# Nanobody substitutions against a bacterial HAD family hydrolase

Target, a bacterial HAD family hydrolase: MIRALIFDFDGLILETEEPIYRSWKEVYEARGVALPFELWVKTVGSSNQAFHPQRYLEQRLGAPLPQDVLDRRIARRVELVLAEPLMPGVADLAEAARAQGMKVGVASSSSRDWVRGHLERLGIVDLIDCLRTRDDVEHVKPDPDLYLASLDCLGVAAGEAVAIEDSPNGITAAKSAGLRCVVVPNSITAGLDLSQADLRLTSLADVTLPQLLERLGQTK

Starting nanobody (VHH), numbered sequentially along the chain: EVQLVESGGGLVQAGGSLRLSCAASGFTFSESAMYWYRQAPGKQRVVVASIFKDGFTYYSNSVKGRFTISRDNAKNTVYLQMNSLKPEDTAVYYCARIYAGPIDLALHWGQGTQVTVSS

Modelled complex:
């Protein structure tokens, strides 16, 4: 019997990865260099191949980028994240879960101040019964620590909780903690190996809570 | 504990001016980017202006030329001078601190101060 939903944050509740690409794309274009999204997705999403957007551009230009450009790029990334709305279906699913007495958690490899600041901005902080972040654990995803800490905080067993994730590292963390895992890929993670997840959805907006639980083999 | 306390909001006639202040504590102010955001009724918070540790500033198109962000590192205070105010500028204005270190990101908000611009 499922008694809790535990949401990932980055790339699931809020689009935080595409802004990184866009912030770099602006720097590239200001210098007449293209940064194709397909290249970004192929290399940033791969653990075996590191794409270093700063080093790549500096090689093409034959000079280092000024520090103020680098500082501004980071700030621009944050501005772009702050312009992103709540991902579709997150609020509805969390509200439906709470309405039937289920608990709602968030487990994130990001800092508490970052995650909470956005949950406040997005107007959903009061839907969250438990927030566990990098600040709460020794090891972040793909280690199971965040999900184990979330289970403890929510007072539920691993078999009573469903993790909702976007990435291979998140799936690994959830499965290692003993949770069923739903994956909702984004443009960055859609091409990665997500096969360890128990269920794949295109969007949380495409399912009601009863439909989700039925598809996981749980009827209520 | 990070604290951001906004002040200087109020009611003003269209075409008027206000100066907002945000007193900051609990972090190294001079190393942080500071932001002003606003939230109109029924809308999301949106950036108005930002100022970085090196003094670089950014303004949204809707306020460019009318608003000026500045900082006083000795007083740990960021300001927003708002001139030529329009009814569309009516919102709760939030001070924000964003820290983007090598491995850490942090986002902190103040409580907000109301600005109301009457026509």
């Amino acid at each position: 019997m499922i008694r809790a939903l535990i949401f990932d944050f980055d790339g699931l509740i809020l689009e935080t990865e595409e802004p990184i690409y866009r912030s770099w794309k602006e720097v590239y274009e200001a210098r007449g260099v293209a940064l194709p999204f397909e290249l970004w997705v192929k290399t940033v999403g791969s653990s075996n191949q590191a794409f270093h957007p700063q080093r790549y551009l500096e090689q093409r230009l034959g000079a280092p980028l000024p520090q103020d450009v680098l500082d501004r790029r980071i700030a621009r990334r944050v501005e772009l994240v702050l312009a992103e709305p709540l991902m579709p279906g997150v609020a509805d699913l969390a509200e439906a879960a709470r309405a039937q007495g289920m608990k709602v958690g968030v487990a994130s490899s990001s800092s508490r101040d970052w995650v909470r600041g956005h949950l406040e901005r997005l107007g959903i902080v009061d839907l969250i019964d438990c927030l566990r972040t990098r600040d709460d654990v020794e090891h972040v995803k793909p280690d199971p620590d965040l999900y184990l800490a979330s289970l403890d905080c929510l007072g539920v067993a691993a078999g009573e909780a469903v993790a909702i994730e976007d990435s291979p590292n998140g799936i690994t963390a959830a499965k290692s903690a003993g949770l069923r895992c739903v994956v909702v890929p984004n443009s960055i993670t859609a091409g990665l190996d997500l096969s360890q997840a128990d269920l794949r959805l295109t969007s949380l907006a495409d399912v009601t809570l009863p439909q989700l639980l039925e598809r996981l083999g749980q009827t209520k | 504990e990070v604290q951001l306390v906004e002040s200087g909001g109020g009611l003003v006639q269209a075409g008027g001016s206000l100066r907002l202040s945000c007193a900051a504590s609990g972090f190294t102010f001079s190393e942080s980017a500071m932001y002003w955001y606003r939230q109109a009724p029924g809308k999301q918070r949106v950036v108005v202006a930002s100022i970085f540790k090196d003094g670089f500033t950014y303004y949204s198109n809707s306020v460019k030329g009318r608003f000026t962000i500045s900082r006083d590192n000795a007083k740990n205070t960021v300001y927003l001078q708002m001139n030529s105010l329009k009814p569309e500028d009516t919102a709760v204005y939030y001070c924000a601190r964003i820290y983007a270190g090598p491995i850490d990101l942090a986002l902190h908000w103040g409580q907000g101060t109301q600005v109301t611009v009457s026509s």

All structures and binding outcomes here are computed predictions, not measurements.

## CDR3 and CDR2 around target D113, W114 and A75

The first trial is H108->Y, at a CDR3 histidine that rests against target D113 and hydrogen bonds to it. Predicted affinity for the target worsens. The variant cannot be placed reliably on the target, so its contacts are unknown, but tyrosine may be too long for this spot. The starting design remains the current lead.

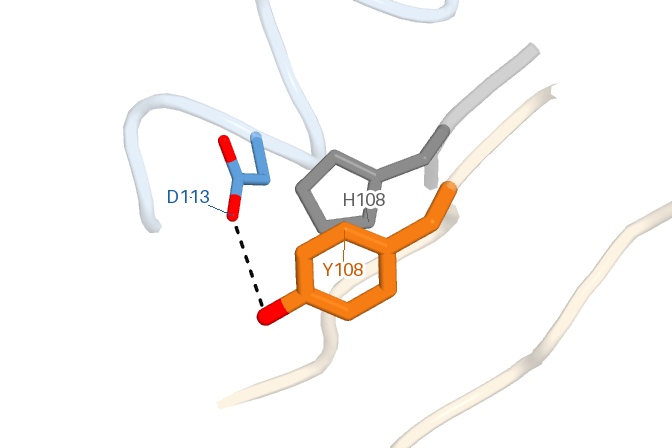
H108->Y beside target D113, with the old side chain in gray, the new one in orange and target residues in blue. In every panel, a dashed line is a polar contact in that particular model; some don't hold up in repeat predictions, and the text doesn't count them.

F52->I/L105->K changes CDR2 and CDR3 together. Binder F52 lies against target A75, while binder L105 sits on target W114 and makes a backbone hydrogen bond to target S111. What the pair does to predicted binding is weaken it, and neither substitution is kept. No dependable bound structure emerges. A charge in place of leucine could be costly, but so could losing the phenylalanine ring.

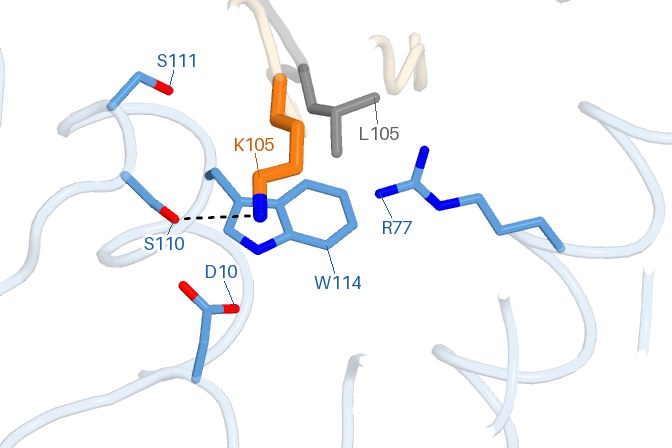
L105->K with target D10, R77, S110, S111 and W114.

H108->I puts a branched hydrocarbon in place of the histidine that meets target D113. It renders the binder less potent in predicted binding and is dropped. The binding mode is uncertain. Since tyrosine and isoleucine both fall short, a compact polar ring probably suits this acidic neighbor better.

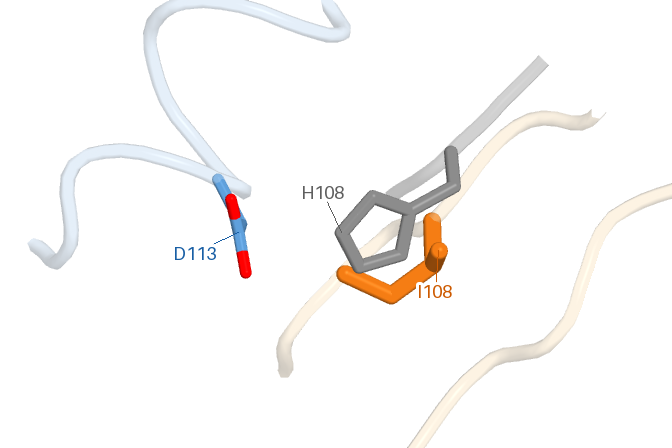
H108->I beside target D113.

A106->V enlarges a CDR3 residue that only grazes target D113 and W114. The variant's predicted grip on the target loosens, so alanine stays. There is no trustworthy complex to inspect, but the extra methyl groups may crowd the loop where it runs close to the target.

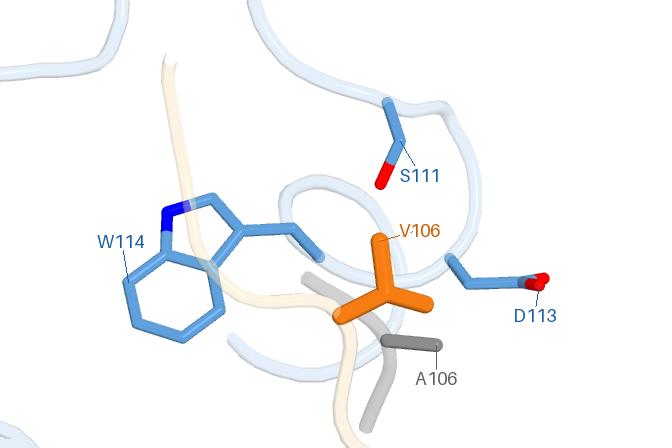
A106->V with target S111, D113 and W114.

L105->T changes only the leucine that sits on target W114. The variant shows reduced predicted binding and is set aside. Its contacts are unresolved. Threonine is shorter and more polar than leucine, and likely covers less of the tryptophan ring.

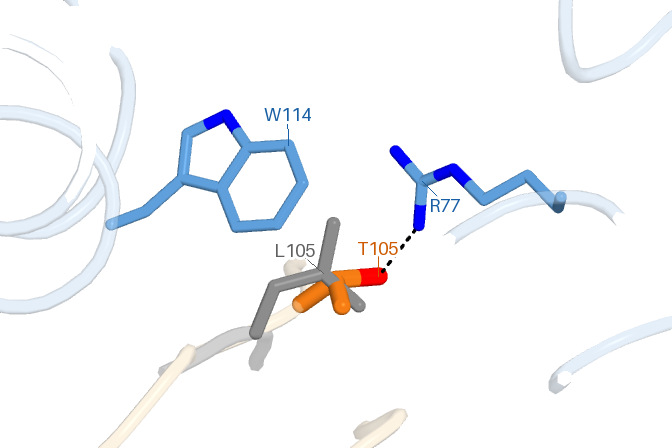
L105->T with target R77 and W114.

## CDR1 beside target E79

Y35->K replaces a CDR1 tyrosine that leans on target E79. If it is introduced, binding is expected to weaken, so the current lead keeps Y35. The prediction settles on no clear arrangement. Lysine could in principle pair with the glutamate, but the broad surface of the ring appears to be worth more here than an opposite charge.

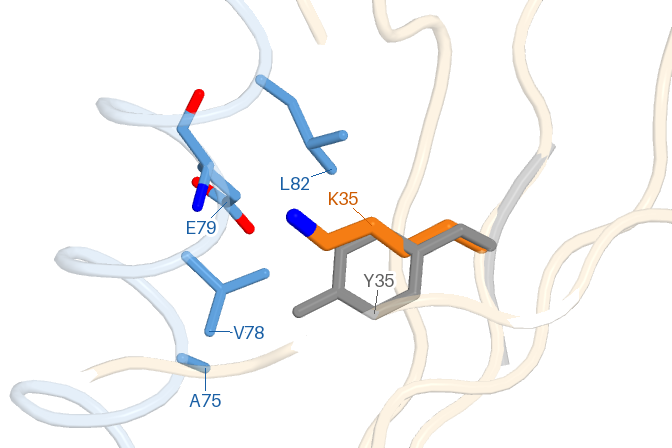
Y35->K, laid onto the current lead's pose, with target A75, V78, E79 and L82.

## CDR3 and the nonpolar patch around target W114

L105->Y/L107->N alters both leucines that meet target W114. Binder L107 also nestles against target L82, G117 and H118. Predicted affinity worsens, and the pair is not carried forward. Without a reliable placement the cause is open: tyrosine may be too bulky, asparagine too polar, or both.

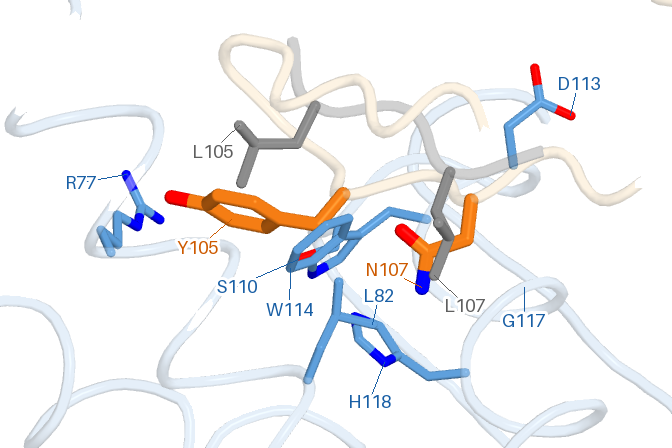
L105->Y/L107->N, laid onto the current lead's pose, with target R77, L82, S110, D113, W114, G117 and H118.

L107->F swaps the leucine among target L82, W114, G117 and H118 for a larger hydrophobic residue. Its effect on predicted binding is to weaken it, and leucine is retained. The modelled complex is too uncertain to read, though a rigid ring plausibly fits this space poorly.

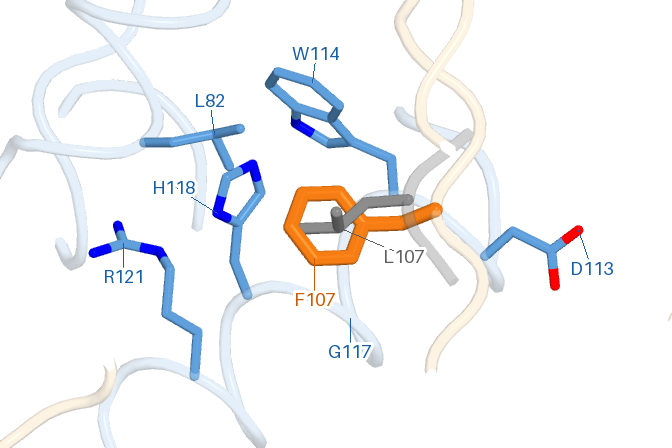
L107->F with target L82, D113, W114, G117, H118 and R121.

L107->V offers the same patch a smaller hydrophobic side chain. It renders the binder less potent in the predictions, leaving the current lead unchanged. No contacts can be assigned, but valine may not reach far enough. Together with phenylalanine, this suggests that size and shape matter here as well as hydrophobicity.

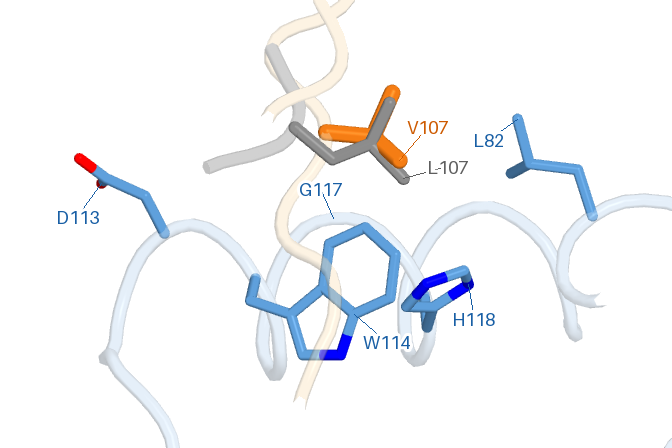
L107->V, laid onto the current lead's pose, with target L82, D113, W114, G117 and H118.

L105->D puts an acid where leucine covers target W114. The modelled grip loosens, and the substitution is discarded. Where the variant sits is unclear. As with threonine, lost nonpolar contact is a likely cause, and a carboxylate is also costly to remove from water.

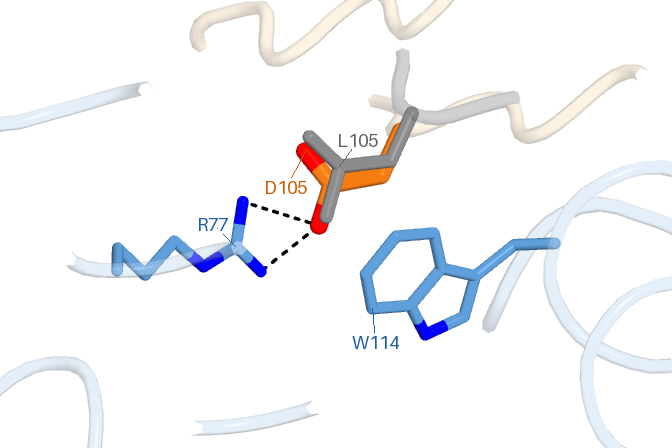
L105->D with target R77 and W114.

P102->E/L105->I replaces a CDR3 proline that has no consistent target contact and turns the leucine on target W114 into its isomer. The variant shows reduced computed binding, so the starting design is still the current lead. No well-defined complex is predicted. Isoleucine's branching near the backbone may fit poorly, or the loop may miss the stiffness of proline. This trial alone cannot separate the two.

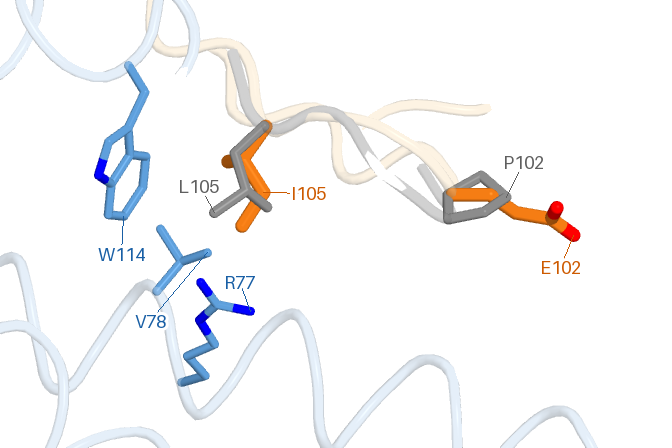
P102->E/L105->I with target R77, V78 and W114.

## CDR3 near target R134 and V78

D104->Y replaces a CDR3 aspartate that forms a salt bridge with target R134. If it is introduced, binding is predicted to improve greatly, and the variant becomes the current lead. Binder Y104 gives up the salt bridge, lies against target S111 and hydrogen bonds to target D113. The ring probably buries more surface while its hydroxyl supplies a polar contact. Removing a negative charge near target D113 may also help.

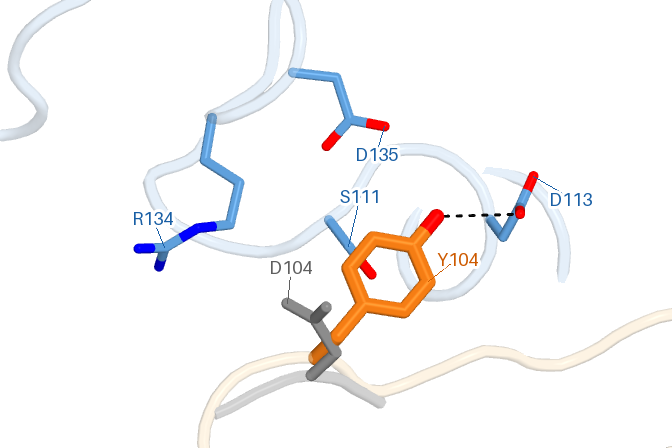
D104->Y with target S111, D113, R134 and D135.

I98->V shortens a CDR3 side chain that presses on target V78. Predicted affinity improves by a large margin, and V98 joins Y104 in the current lead. The valine only brushes target V78 and L82, but contacts shift elsewhere. Binder Y35 now meets target L82, and binder Y104 settles against target D113. Binder Y37, F52 and F56 lose their contacts with target L82, A75 and R72, respectively. Valine's own contacts do not explain the gain, which may come from a smaller side chain letting the nanobody seat differently.

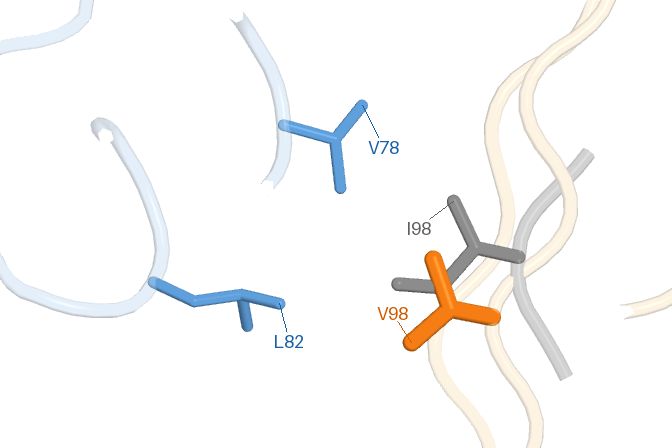
I98->V with target V78 and L82.

## CDR2 and CDR3 along target R72 to E79

Y58->K/G101->T changes a CDR2 residue and a CDR3 residue, neither in regular contact with the target. What the pair does to predicted binding is strengthen it, and both enter the current lead. Binder K58 forms a salt bridge with target E79, binder T101 makes glancing contact with target I74, and binder H108 loses its hydrogen bond to target D113. The new charge pair is a plausible reason for the gain, but neither substitution is tested alone, so neither can take the credit.

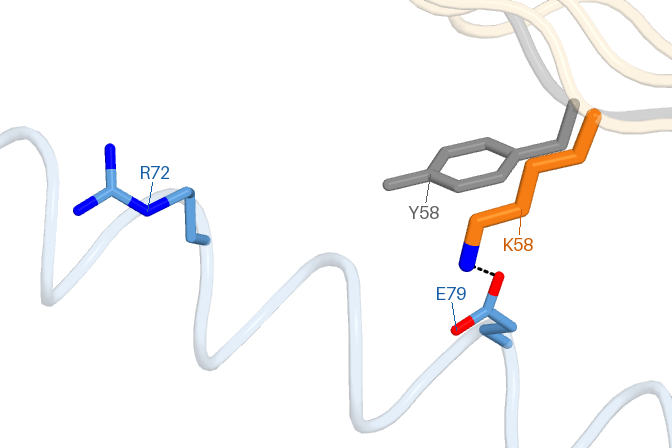
Y58->K with target R72 and E79.

F52->K changes a CDR2 phenylalanine that, in the current lead, no longer keeps contact with the target. It renders the binder far less potent in predicted binding, and F52 stays. The lysine only skims target R72 and A75, which does little to explain so large a drop. Its charge may be unwelcome near the arginine, or the aromatic ring may support the binder's own loops. A role for the ring would also fit the earlier F52->I/L105->K result.

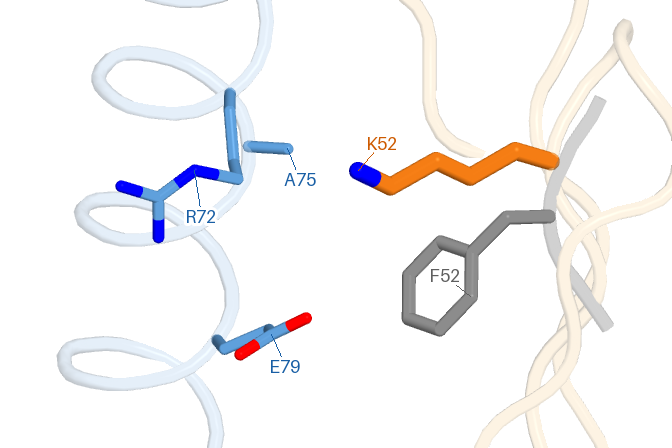
F52->K with target R72, A75 and E79.

P102->E is now tried alone, at a proline that in the current lead rests on target I74. The predicted grip neither tightens nor loosens appreciably, so the current lead keeps proline. Binder E102 makes a salt bridge with target R73, and the hydrogen bond from binder H108 to target D113 returns. These polar gains may simply offset the lost nonpolar contact. The result points toward L105->I as the liability in the earlier pair, although the surrounding design has since changed.

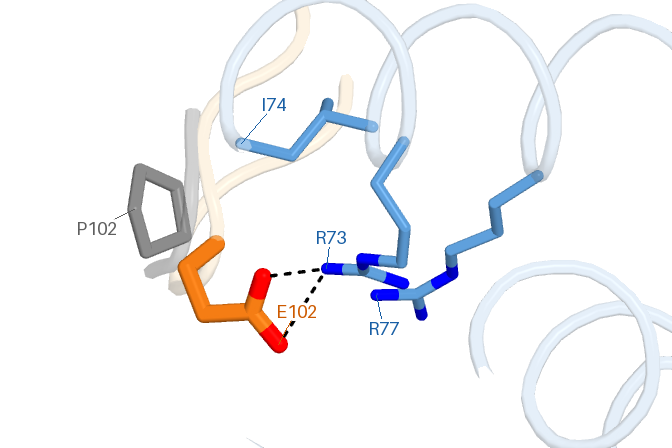
P102->E with target R73, I74 and R77.

## The whole interface

The best design overall carries Y58->K/I98->V/G101->T/D104->Y. It is predicted to bind far better than the start, and its interface is modelled with confidence.

Final sequence: EVQLVESGGGLVQAGGSLRLSCAASGFTFSESAMYWYRQAPGKQRVVVASIFKDGFTKYSNSVKGRFTISRDNAKNTVYLQMNSLKPEDTAVYYCARVYATPIYLALHWGQGTQVTVSS

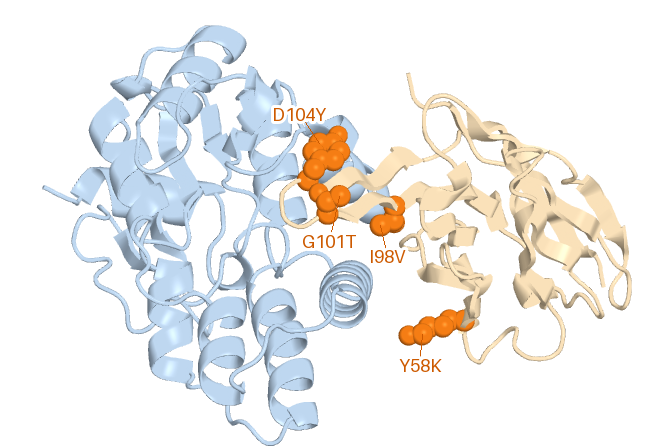
The final complex, with the target in pale blue, the binder in pale orange and the side chains that differ from the start as orange spheres.

The predictions favor a binder whose CDR3 carries most of the interface on this largely helical site. Leucine is preferred at binder position 105, over target W114, and at 107, among target L82, W114, G117 and H118. Their backbones hydrogen bond to target S111 and D113, respectively. Around target D113, the favored binder residues are a hydrogen-bonding aromatic at 104, a small alanine at 106 and histidine at 108, whose fit seems to matter more than its hydrogen bond. At binder position 98, valine is much preferred to the larger isoleucine.

Around this core, the predictions favor aromatic binder Y35 against target L82, and phenylalanine at 52 despite its lack of lasting contact. Binder K58, paired with target E79, is favored in combination with T101, while position 102 accepts proline or glutamate. Framework aromatics also take part, though no trial varies them: binder Y37 meets target R121, and binder W109 lies across target G117, E120 and R121, with a hydrogen bond to the G117 backbone.

On the binder, the predictions argue against short polar or acidic residues at 105, resizing the leucine at 107, added bulk at 106, tyrosine or isoleucine at 108, and lysine at 35 or 52. Overall they favor closely fitted nonpolar and aromatic side chains, with charge pairs added only where that fit is preserved.